# An antibody Fv against an XRE-family regulator

Target, an XRE-family transcriptional regulator from Euryarchaeota, or possibly one domain of it: MGLKSPCEEVALKVLPMIRGELARELVERGLSKKEVAEILGVTVAAISQYTKGKRGVLKDERIRENIKDLAEEIVSGKIKGDDLSRKICEICGMIRKNAEQS

Starting antibody, heavy and light variable domains: VH: QVQLVQSGAEVKKPGSSVKVSCKASGGEFKPPQASWVRQAPGQGLEWMGRIEFAGGTANYAQKFQGRVTITADKSTSTAYMELSSLRSEDTAVYYCARDKLFVRSLALYLDYWGQGTLVTVSS VL: DIQMTQSPSSVSASVGDRVTITCRASQGIKDYLAWYQQTPGKAPKLLIYAASTLQSGVPSRFSGSGSGTDFTLTISSLQPEDFATYYCQQQYDEIGTFGPGTKVDIK

Backbone model:
Amino acid sequence: MGLKSPCEEVALKVLPMIRGELARELVERGLSKKEVAEILGVTVAAISQYTKGKRGVLKDERIRENIKDLAEEIVSGKIKGDDLSRKICEICGMIRKNAEQS
Amino acid sequence: QVQLVQSGAEVKKPGSSVKVSCKASGGEFKPPQASWVRQAPGQGLEWMGRIEFAGGTANYAQKFQGRVTITADKSTSTAYMELSSLRSEDTAVYYCARDKLFVRSLALYLDYWGQGTLVTVSS
Amino acid sequence: DIQMTQSPSSVSASVGDRVTITCRASQGIKDYLAWYQQTPGKAPKLLIYAASTLQSGVPSRFSGSGSGTDFTLTISSLQPEDFATYYCQQQYDEIGTFGPGTKVDIK
């Protein structure tokens, strides 16, 4: 019997929204859709939907600002490749923490 | 294909300043970052700093901190490097280069370079 | 600060020779290393990034290897256009320090 942690469940439910917001920020900063697709592990078609027709917008302004900061760090070379997943997990943790508070 | 075109050679007196431009031709800086690298006659390459166009944030090598200012104009796809309080040892060729993000490593490498600008500092 | 050294400082070689250049970092930099070629009077050109990956358009006679602190650039069969100075550059921190260069001269 496998168990899923609360972090894994939040990541599965909100990861497309985080990817969508991050994709828009990376494209605006000059990365090609192909490059963004490779960074995020999704298809170029998915990137096109995030940037043109469908918005994976998180409503929490603080969360959006953290994703904007992450995008700036990525394009500035401040995030090494294996640290990206950890940074995304940190954002997922912020969303879970907010959901636990009333 | 994007080419980086730099402003022309300059002759300067000690104590003055120089401002070198670097314009992306046939496109724009993508990702929107540029580095400046200099090379004194017969010497190696020396990284000076980098500008991120979107935020206007620059990083500088410690050696040049306080004397170098790197700026960018997004509307013209042009980066600028200004070096003040010039000395004879600042005589060098100054290069701009595009910082290319390589997505597997998420690291920056200098994949396109301008032709270089000779700055001569003499009395 | 990360210091970069290269050896040899120069090498004399003939067309067709195998040339090996080493680069050493003062601390571990994983594979965050690039190699650049500069022919006299021209701007540098990116050859290799991430220690071993060829930049697009670079001839396959160039190869890179290594990780951590010790890195090698190899030219398997030297051509006339390969007489140049070669620089390594670390990209592990935000500063991007260059090595001092290795000059490859015609023998």
């Amino acid at each position: 019997m496998g168990l899923k942690s609360p972090c894994e469940e939040v990541a599965l439910k909100v990861l497309p929204m985080i990817r969508g917001e991050l994709a828009r920020e990376l494209v605006e900063r000059g990365l090609s859709k192909k490059e963004v697709a490779e960074i995020l592990g999704v298809t170029v078609a998915a990137i096109s939907q995030y940037t043109k027709g469908k918005r994976g917008v998180l409503k929490d302004e603080r969360i959006r600002e953290n994703i904007k900061d992450l995008a700036e760090e990525i394009v500035s070379g401040k995030i090494k490749g294996d640290d990206l997943s950890r940074k995304i997990c940190e954002i997922c943790g912020m969303i879970r923490k907010n959901a636990e508070q009333s | 294909q994007v080419q980086l075109v730099q402003s022309g050679a300059e002759v300067k007196k000690p104590g003055s300043s120089v401002k070198v431009s670097c314009k992306a031709s046939g496109g724009e800086f993508k990702p929107p970052q540029a580095s400046w690298v200099r090379q004194a006659p017969g010497q190696g390459l020396e990284w000076m700093g980098r500008i991120e166009f979107a935020g206007g944030t620059a990083n500088y090598a410690q050696k040049f901190q306080g004397r170098v200012t790197i700026t960018a104009d997004k509307s013209t796809s042009t980066a600028y490097m200004e070096l003040s309080s010039l000395r004879s040892e600042d005589t060098a060729v100054y290069y701009c280069a595009r910082d290319k993000l390589f997505v597997r490593s998420l690291a920056l490498y200098l994949d396109y370079w301008g032709q270089g600008t000779l700055v001569t500092v003499s009395s | 600060d990360i210091q970069m050294t290269q050896s040899p400082s120069s090498v004399s070689a003939s067309v067709g020779d195998r040339v090996t250049i080493t680069c050493r970092a003062s601390q571990g930099i994983k594979d965050y290393l690039a190699w650049y070629q500069q022919t006299p009077g021209k701007a540098p050109k990116l050859l290799i990034y991430a220690a071993s990956t060829l930049q697009s358009g670079v001839p396959s006679r160039f190869s890179g290897s290594g990780s951590g602190t010790d890195f090698t650039l190899t030219i398997s069969s030297l051509q006339p256009e390969d007489f140049a100075t070669y620089y390594c550059q670390q990209q592990y921190d935000e500063i991007g320090t260059f090595g001092p260069g290795t000059k490859v001269d015609i023998k």

The site spans target residues 28–39 and 72–84, helical stretches with adjoining loops. Heavy CDR-H3 lies across hydrophobic L31, I39 and L84 and acidic E35 and E38, while the light chain meets target K78 and K80. Numbering is sequential along each chain.

Every structure and binding change here is computed, not measured. Each trial is compared with the parent sequence, the best design so far.

## CDR-H3 and its neighboring loops

Trial 1. Is heavy L101P + light Y32R + light Y92W predicted to improve on the parent sequence?

Result: No, a large step backward. Heavy L101 rests on target L31 and light Y32 on target K80, but the variant cannot be placed reliably. Proline may distort the loop, and arginine may repel the lysine.

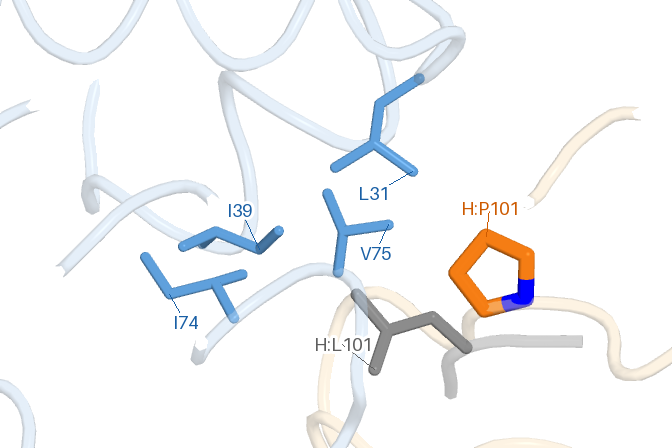
Heavy L101P near target L31, I39, I74 and V75, with the old side chain gray, the new one orange and target residues blue. Throughout, dashed lines are the polar contacts of just the one model drawn; the text counts only contacts that most of the models share.

Trial 2. What would you anticipate from heavy P32H + heavy L108Q + light Y32N?

Result: A steep decline in predicted binding. Polar side chains replace those packing against target R29, S76, G77 and K80. The new pose is uncertain, so lost packing is only an inference.

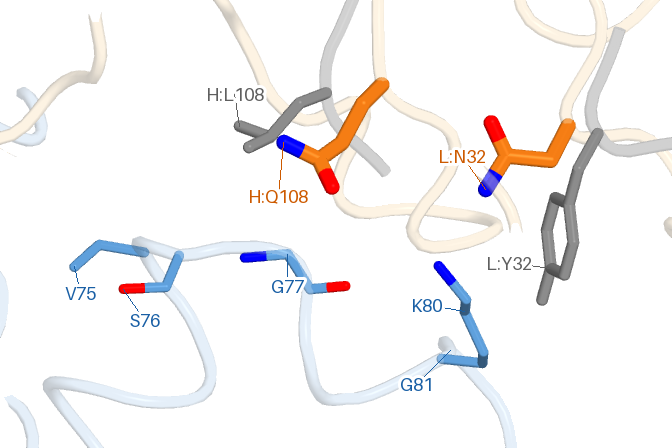
Heavy L108Q + light Y32N, overlaid on the parent pose, near target S76, G77 and K80.

Trial 3. Which way does predicted binding move with heavy K30R + V103I + S105N?

Result: Downward. In the parent, heavy V103 fits against target E35, E38 and I39, and heavy S105 forms a backbone hydrogen bond with target G81. With no dependable new pose, the cause stays open.

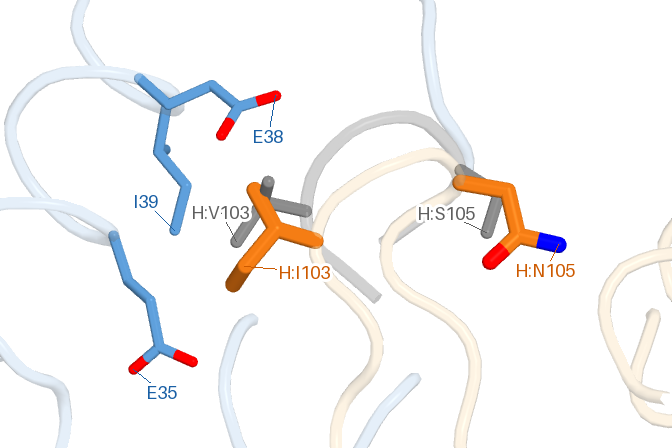
Heavy V103I + S105N near target E35, E38 and I39.

Trial 4. Is heavy S105N + light Y32Q + light Y92Q expected to beat the parent sequence?

Result: No, it falls far behind, without a settled pose. Light Y92 only grazes target K80, but light Y32 packs against it. An aromatic ring can support lysine's hydrocarbon stem, probably better than glutamine does.

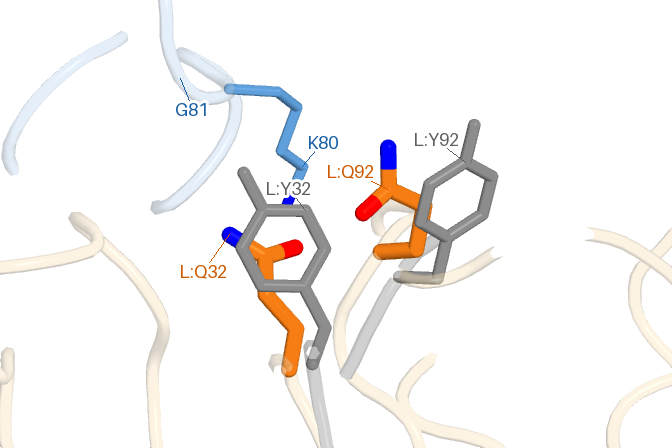
Light Y32Q + Y92Q near target K80 and G81.

Trial 5. What outcome would you expect from heavy Q33Y + L101N + L108H?

Result: A large predicted decline. Heavy Q33 gives up the amide that hydrogen-bonds to the target V75 backbone, and both leucines turn polar. Either change could hurt, though the new contacts are unclear.

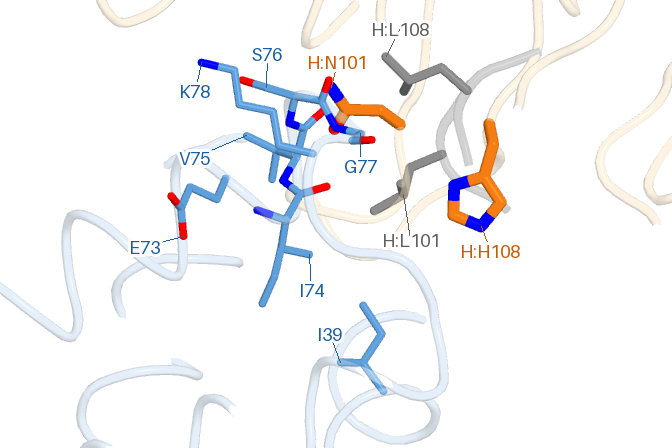
Heavy L101N + L108H, overlaid on the parent pose, near target I39, I74, V75, S76 and G77.

Trial 6. Where does modelled binding go with heavy P31L + heavy L101I + light K30S?

Result: It stays about flat, and the parent is kept. Heavy I101 retains target L31 and adds I74, suggesting that a similarly sized aliphatic side chain fits. The other mutations remove only faint contacts. Extra packing elsewhere on target R29, I74 and V75 brings no net gain.

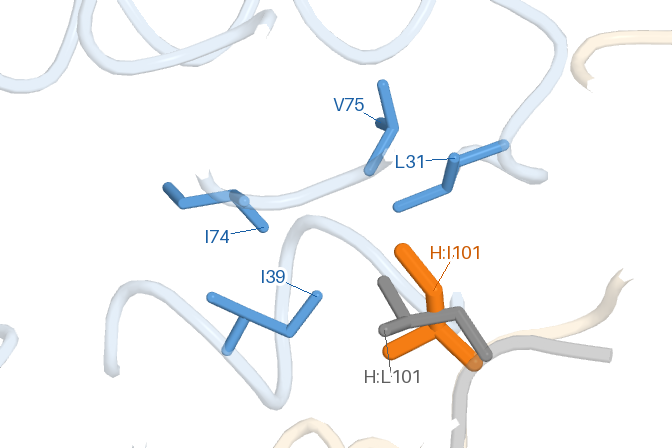
Heavy L101I near target L31, I39, I74 and V75.

Trial 7. Does the model favor heavy L101W + heavy R104K + light Y92E over the parent?

Result: No, it is far worse, and its placement is doubtful. Tryptophan may be too bulky beside target L31. Lysine keeps the charge of heavy R104 but may not reproduce its salt bridge with target E38.

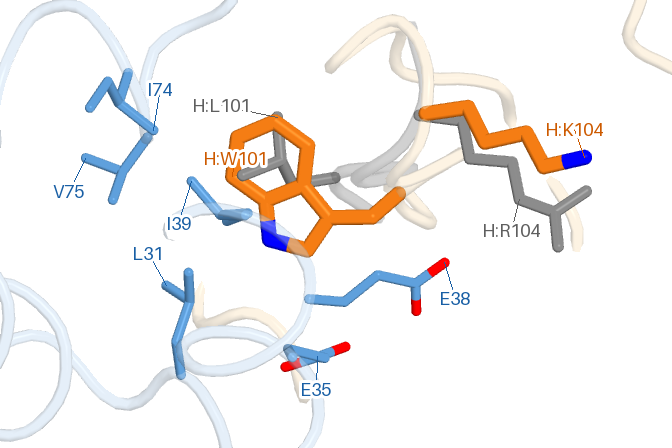
Heavy L101W + R104K near target L31, E35, E38 and I39.

Trial 8. What would you anticipate from heavy S105L + light Y32F + light Y92N?

Result: A predicted decline. Phenylalanine keeps the ring that meets target K80, and leucine could in principle keep the backbone bond to target G81. No trustworthy pose emerges to explain the loss.

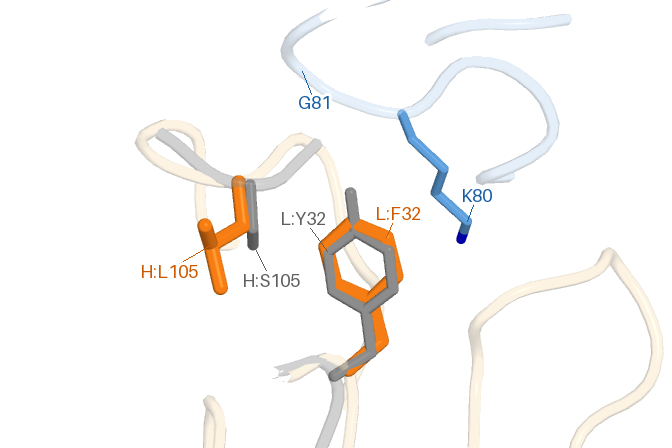
Light Y32F + heavy S105L near target K80 and G81.

Trial 9. Which direction does computed binding take with heavy V103L + heavy L106R + light Y32N?

Result: Sharply downward. Heavy L106 nestles among target I39, K80, G81 and L84. The variant's pose is unresolved, but a charge would plausibly be costly in this largely hydrophobic hollow.

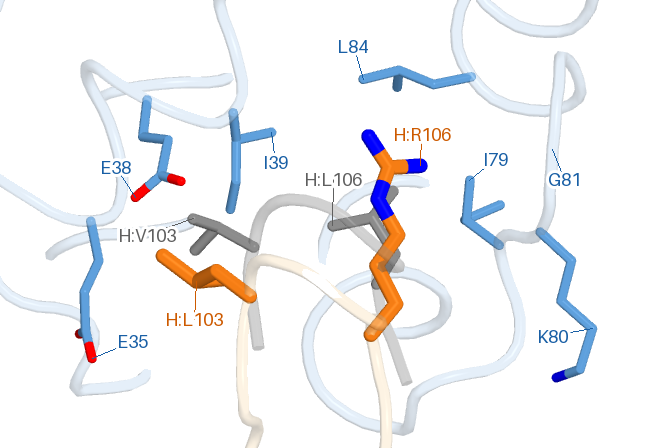
Heavy L106R + V103L near target E35, E38, I39, K80 and L84.

Trial 10. Is heavy E52D + heavy L108Y + light Y32F a predicted improvement?

Result: No, a major step backward, with no reliable pose. Heavy E52 has little contact to lose, whereas heavy L108 lies against target S76 and G77. A tyrosine ring may fit that turn poorly.

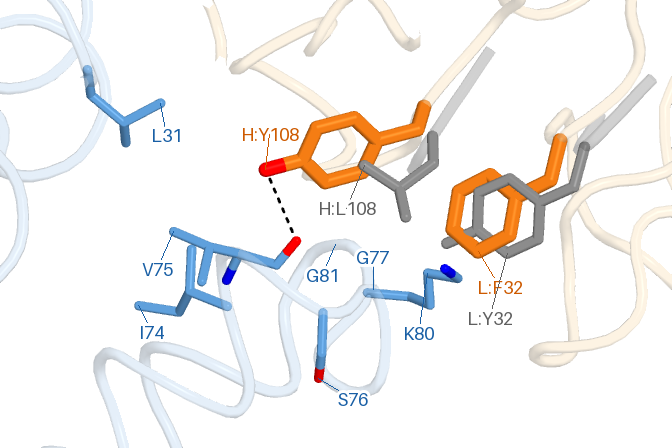
Heavy L108Y + light Y32F near target S76, G77, K80 and G81.

Trial 11. What outcome would you expect from heavy V103P + heavy R104I + light Y32F?

Result: A decline in modelled binding. Isoleucine cannot replace the salt bridge from heavy R104 to target E38. An uncertain pose leaves each mutation's share unknown.

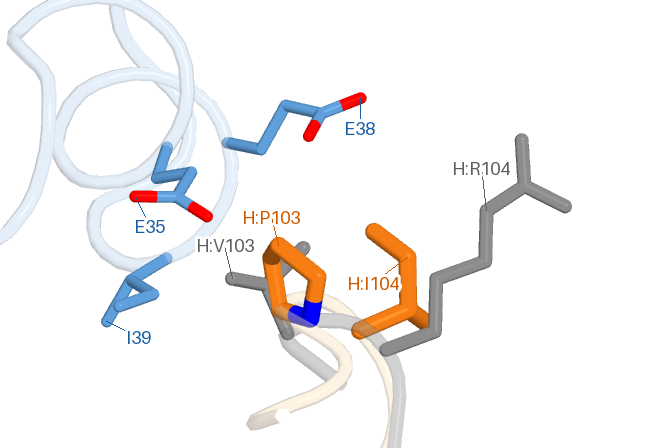
Heavy V103P + R104I near target E35, E38 and I39.

## The heavy loops along target E28–I39 and V75

Trial 12. Which way does predicted binding move with heavy P32I + heavy A54Y + light D31N?

Result: Upward, and this becomes the parent sequence. Heavy P32 touched target R29, while I32 packs on target G30 and L31. Heavy Y54 reaches where alanine did not, lying against target E28 and R29 and hydrogen-bonding to E28. The broader coverage probably helps, as light N31 makes no lasting contact.

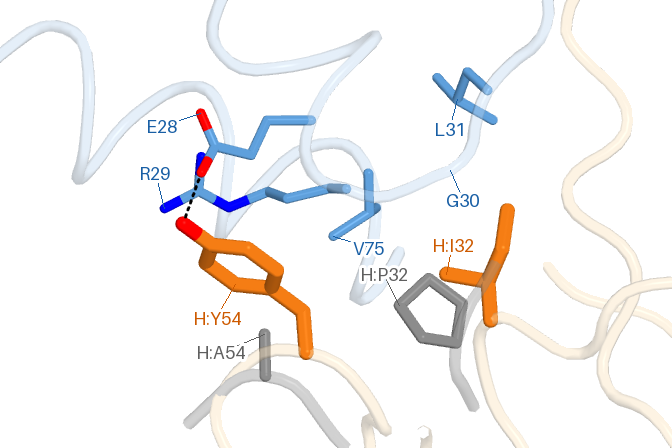
Heavy P32I + A54Y near target E28, R29, G30 and L31.

Trial 13. Is heavy A34I + V103P + S105N predicted to improve on this parent?

Result: Yes, and all three are carried forward. Heavy P103 keeps valine's contacts and I34 stays off the target. Heavy N105 lacks serine's backbone bond to target G81, and heavy Y54 loses its bond to target E28. The contacts do not explain the gain, though proline may steady the loop. Both V103P and S105N appeared in losing combinations, so context seems to matter.

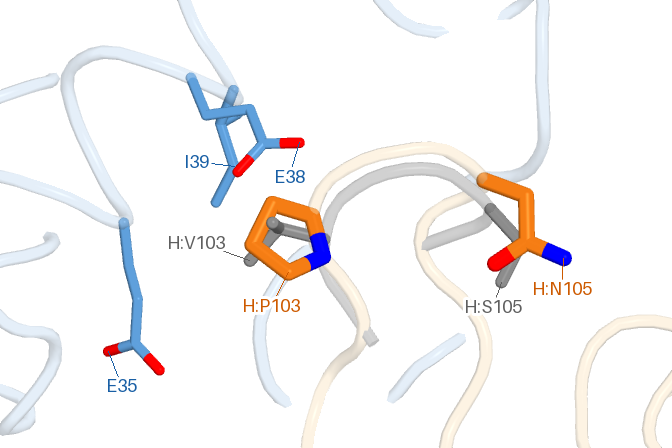
Heavy V103P + S105N near target E35, E38 and I39.

Trial 14. What would you anticipate from heavy Q33Y + light E94T + light I95P?

Result: A predicted decline. Heavy Y33 packs on target V75 and S76 but loses glutamine's backbone-directed hydrogen bond. Light T94 lets go of target K78, and heavy L106 of target I79. These losses apparently outweigh a new backbone bond from light Y92 to target K80.

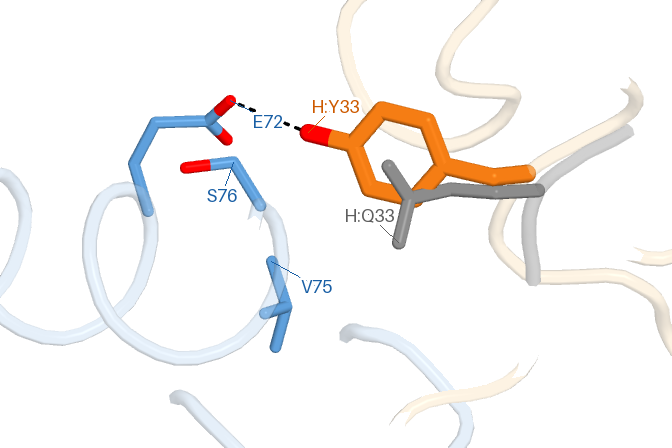
Heavy Q33Y near target E72, V75 and S76.

## The acidic residues and the loop around target K80

Trial 15. Where does modelled binding go with heavy E52Q + heavy L106E + light Y32W?

Result: Far downward, with no clear pose. Glutamine removes a like charge near target E72, but glutamate puts a charge where heavy L106 meets target I39, I79 and L84. Tryptophan may also disrupt light Y32's contacts, which now include a hydrogen bond to the target G81 backbone.

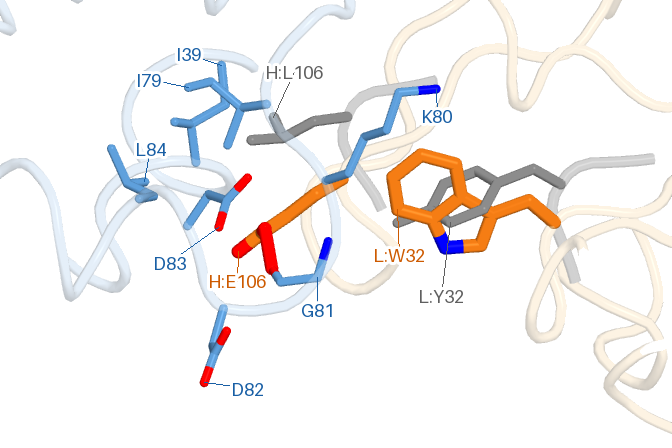
Heavy L106E + light Y32W near target I39, I79, K80, G81 and L84.

Trial 16. Is heavy K100E + heavy R104Q + light Y32E expected to beat the parent sequence?

Result: No, a large step backward. Heavy K100 forms a salt bridge with target E35, which glutamate would likely repel. Heavy R104 only brushes target E38 in this parent, and light Y32 loses its ring. The variant's own contacts cannot be established.

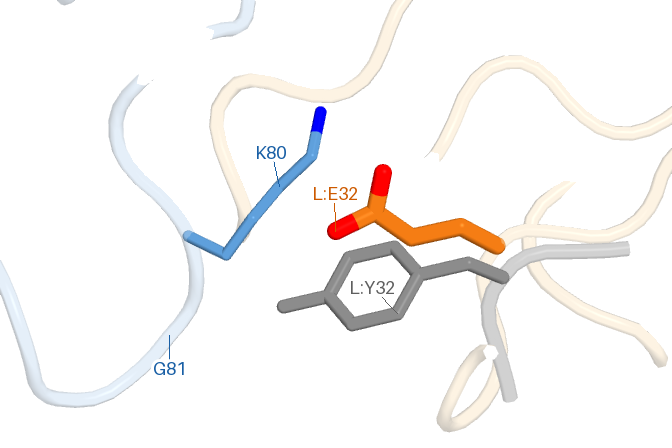
Light Y32E, overlaid on the parent pose, near target K80 and G81.

Trial 17. What outcome would you expect from heavy E52L + heavy F102N + light Y92L?

Result: A predicted improvement, giving a new parent sequence. Heavy L52 replaces likely repulsion from target E72 with packing on E72 and V75. Heavy T57 now hydrogen-bonds to E72, and heavy L106 reaches target I74. Light L92 gains a backbone bond to target K80, while light Y32 loses its bond to G81. Heavy 102 stays off the target. Charge relief and added packing are plausible causes, but no mutation is isolated.

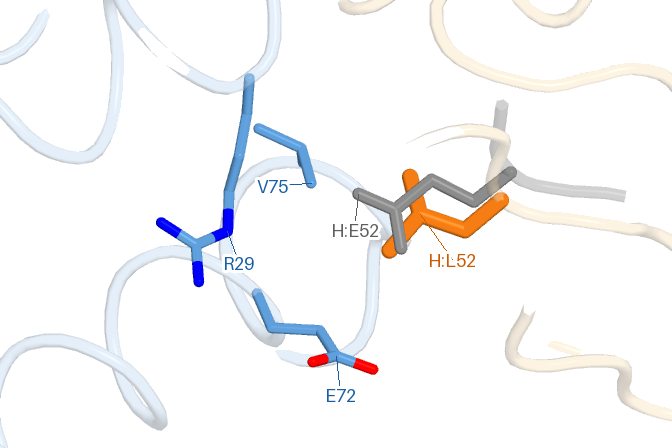
Heavy E52L near target R29, E72 and V75.

Trial 18. Which direction does computed binding take with heavy L106N + light L92N + light E94D?

Result: Downward. Heavy N106 trades leucine's extensive packing for a hydrogen bond to the target I79 backbone, probably a poor exchange. Light N92 loses the bond to target K80, while light D94 still touches K78. The parent's heavy N105 backbone bond to target G81 and light K30 salt bridge to target D82 also disappear.

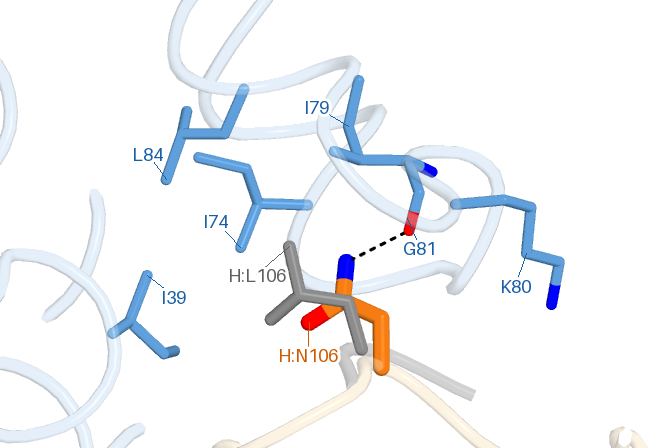
Heavy L106N near target I39, I74, I79, K80, G81 and L84.

## What the target wants

The best design comes from trial 17. It carries heavy P32I + A34I + E52L + A54Y + F102N + V103P + S105N and light D31N + Y92L. It is predicted to bind far better than the start, with a confidently modelled interface.

Final sequence: VH: QVQLVQSGAEVKKPGSSVKVSCKASGGEFKPIQISWVRQAPGQGLEWMGRILFYGGTANYAQKFQGRVTITADKSTSTAYMELSSLRSEDTAVYYCARDKLNPRNLALYLDYWGQGTLVTVSS VL: DIQMTQSPSSVSASVGDRVTITCRASQGIKNYLAWYQQTPGKAPKLLIYAASTLQSGVPSRFSGSGSGTDFTLTISSLQPEDFATYYCQQQLDEIGTFGPGTKVDIK

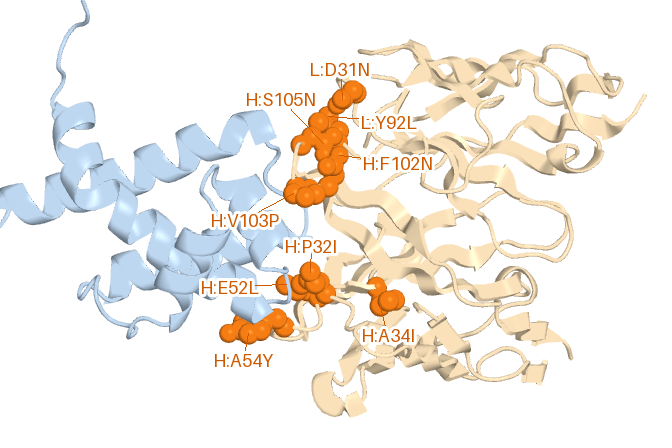
The final complex, target pale blue and antibody pale orange, with side chains that differ from the start as orange spheres.

Because mutations always come in groups, preferences at single positions are inferences. The predictions favor an aliphatic center: leucine at heavy 106 among target I39, I74, I79 and L84, leucine or isoleucine at heavy 101 against L31, and leucine at heavy 108 against S76 and G77. Around it, they favor heavy I32 and Y54 along target E28–L31, and heavy L52 beside E72 and V75.

The favored designs keep positive heavy K100 and R104 facing target E35 and E38, with compact P103 alongside. Heavy Q33 bonds to the target V75 backbone and heavy N105 to G81. Light Y32 and the backbones of light Q91 and L92 hold target K80, flanked by light E94 at K78 and light K30 at D82.

The predictions argue against polar, charged or aromatic replacements for the central leucines, acids facing target E35 or E72, and replacing light Y32, since every combination that does so falls behind its parent.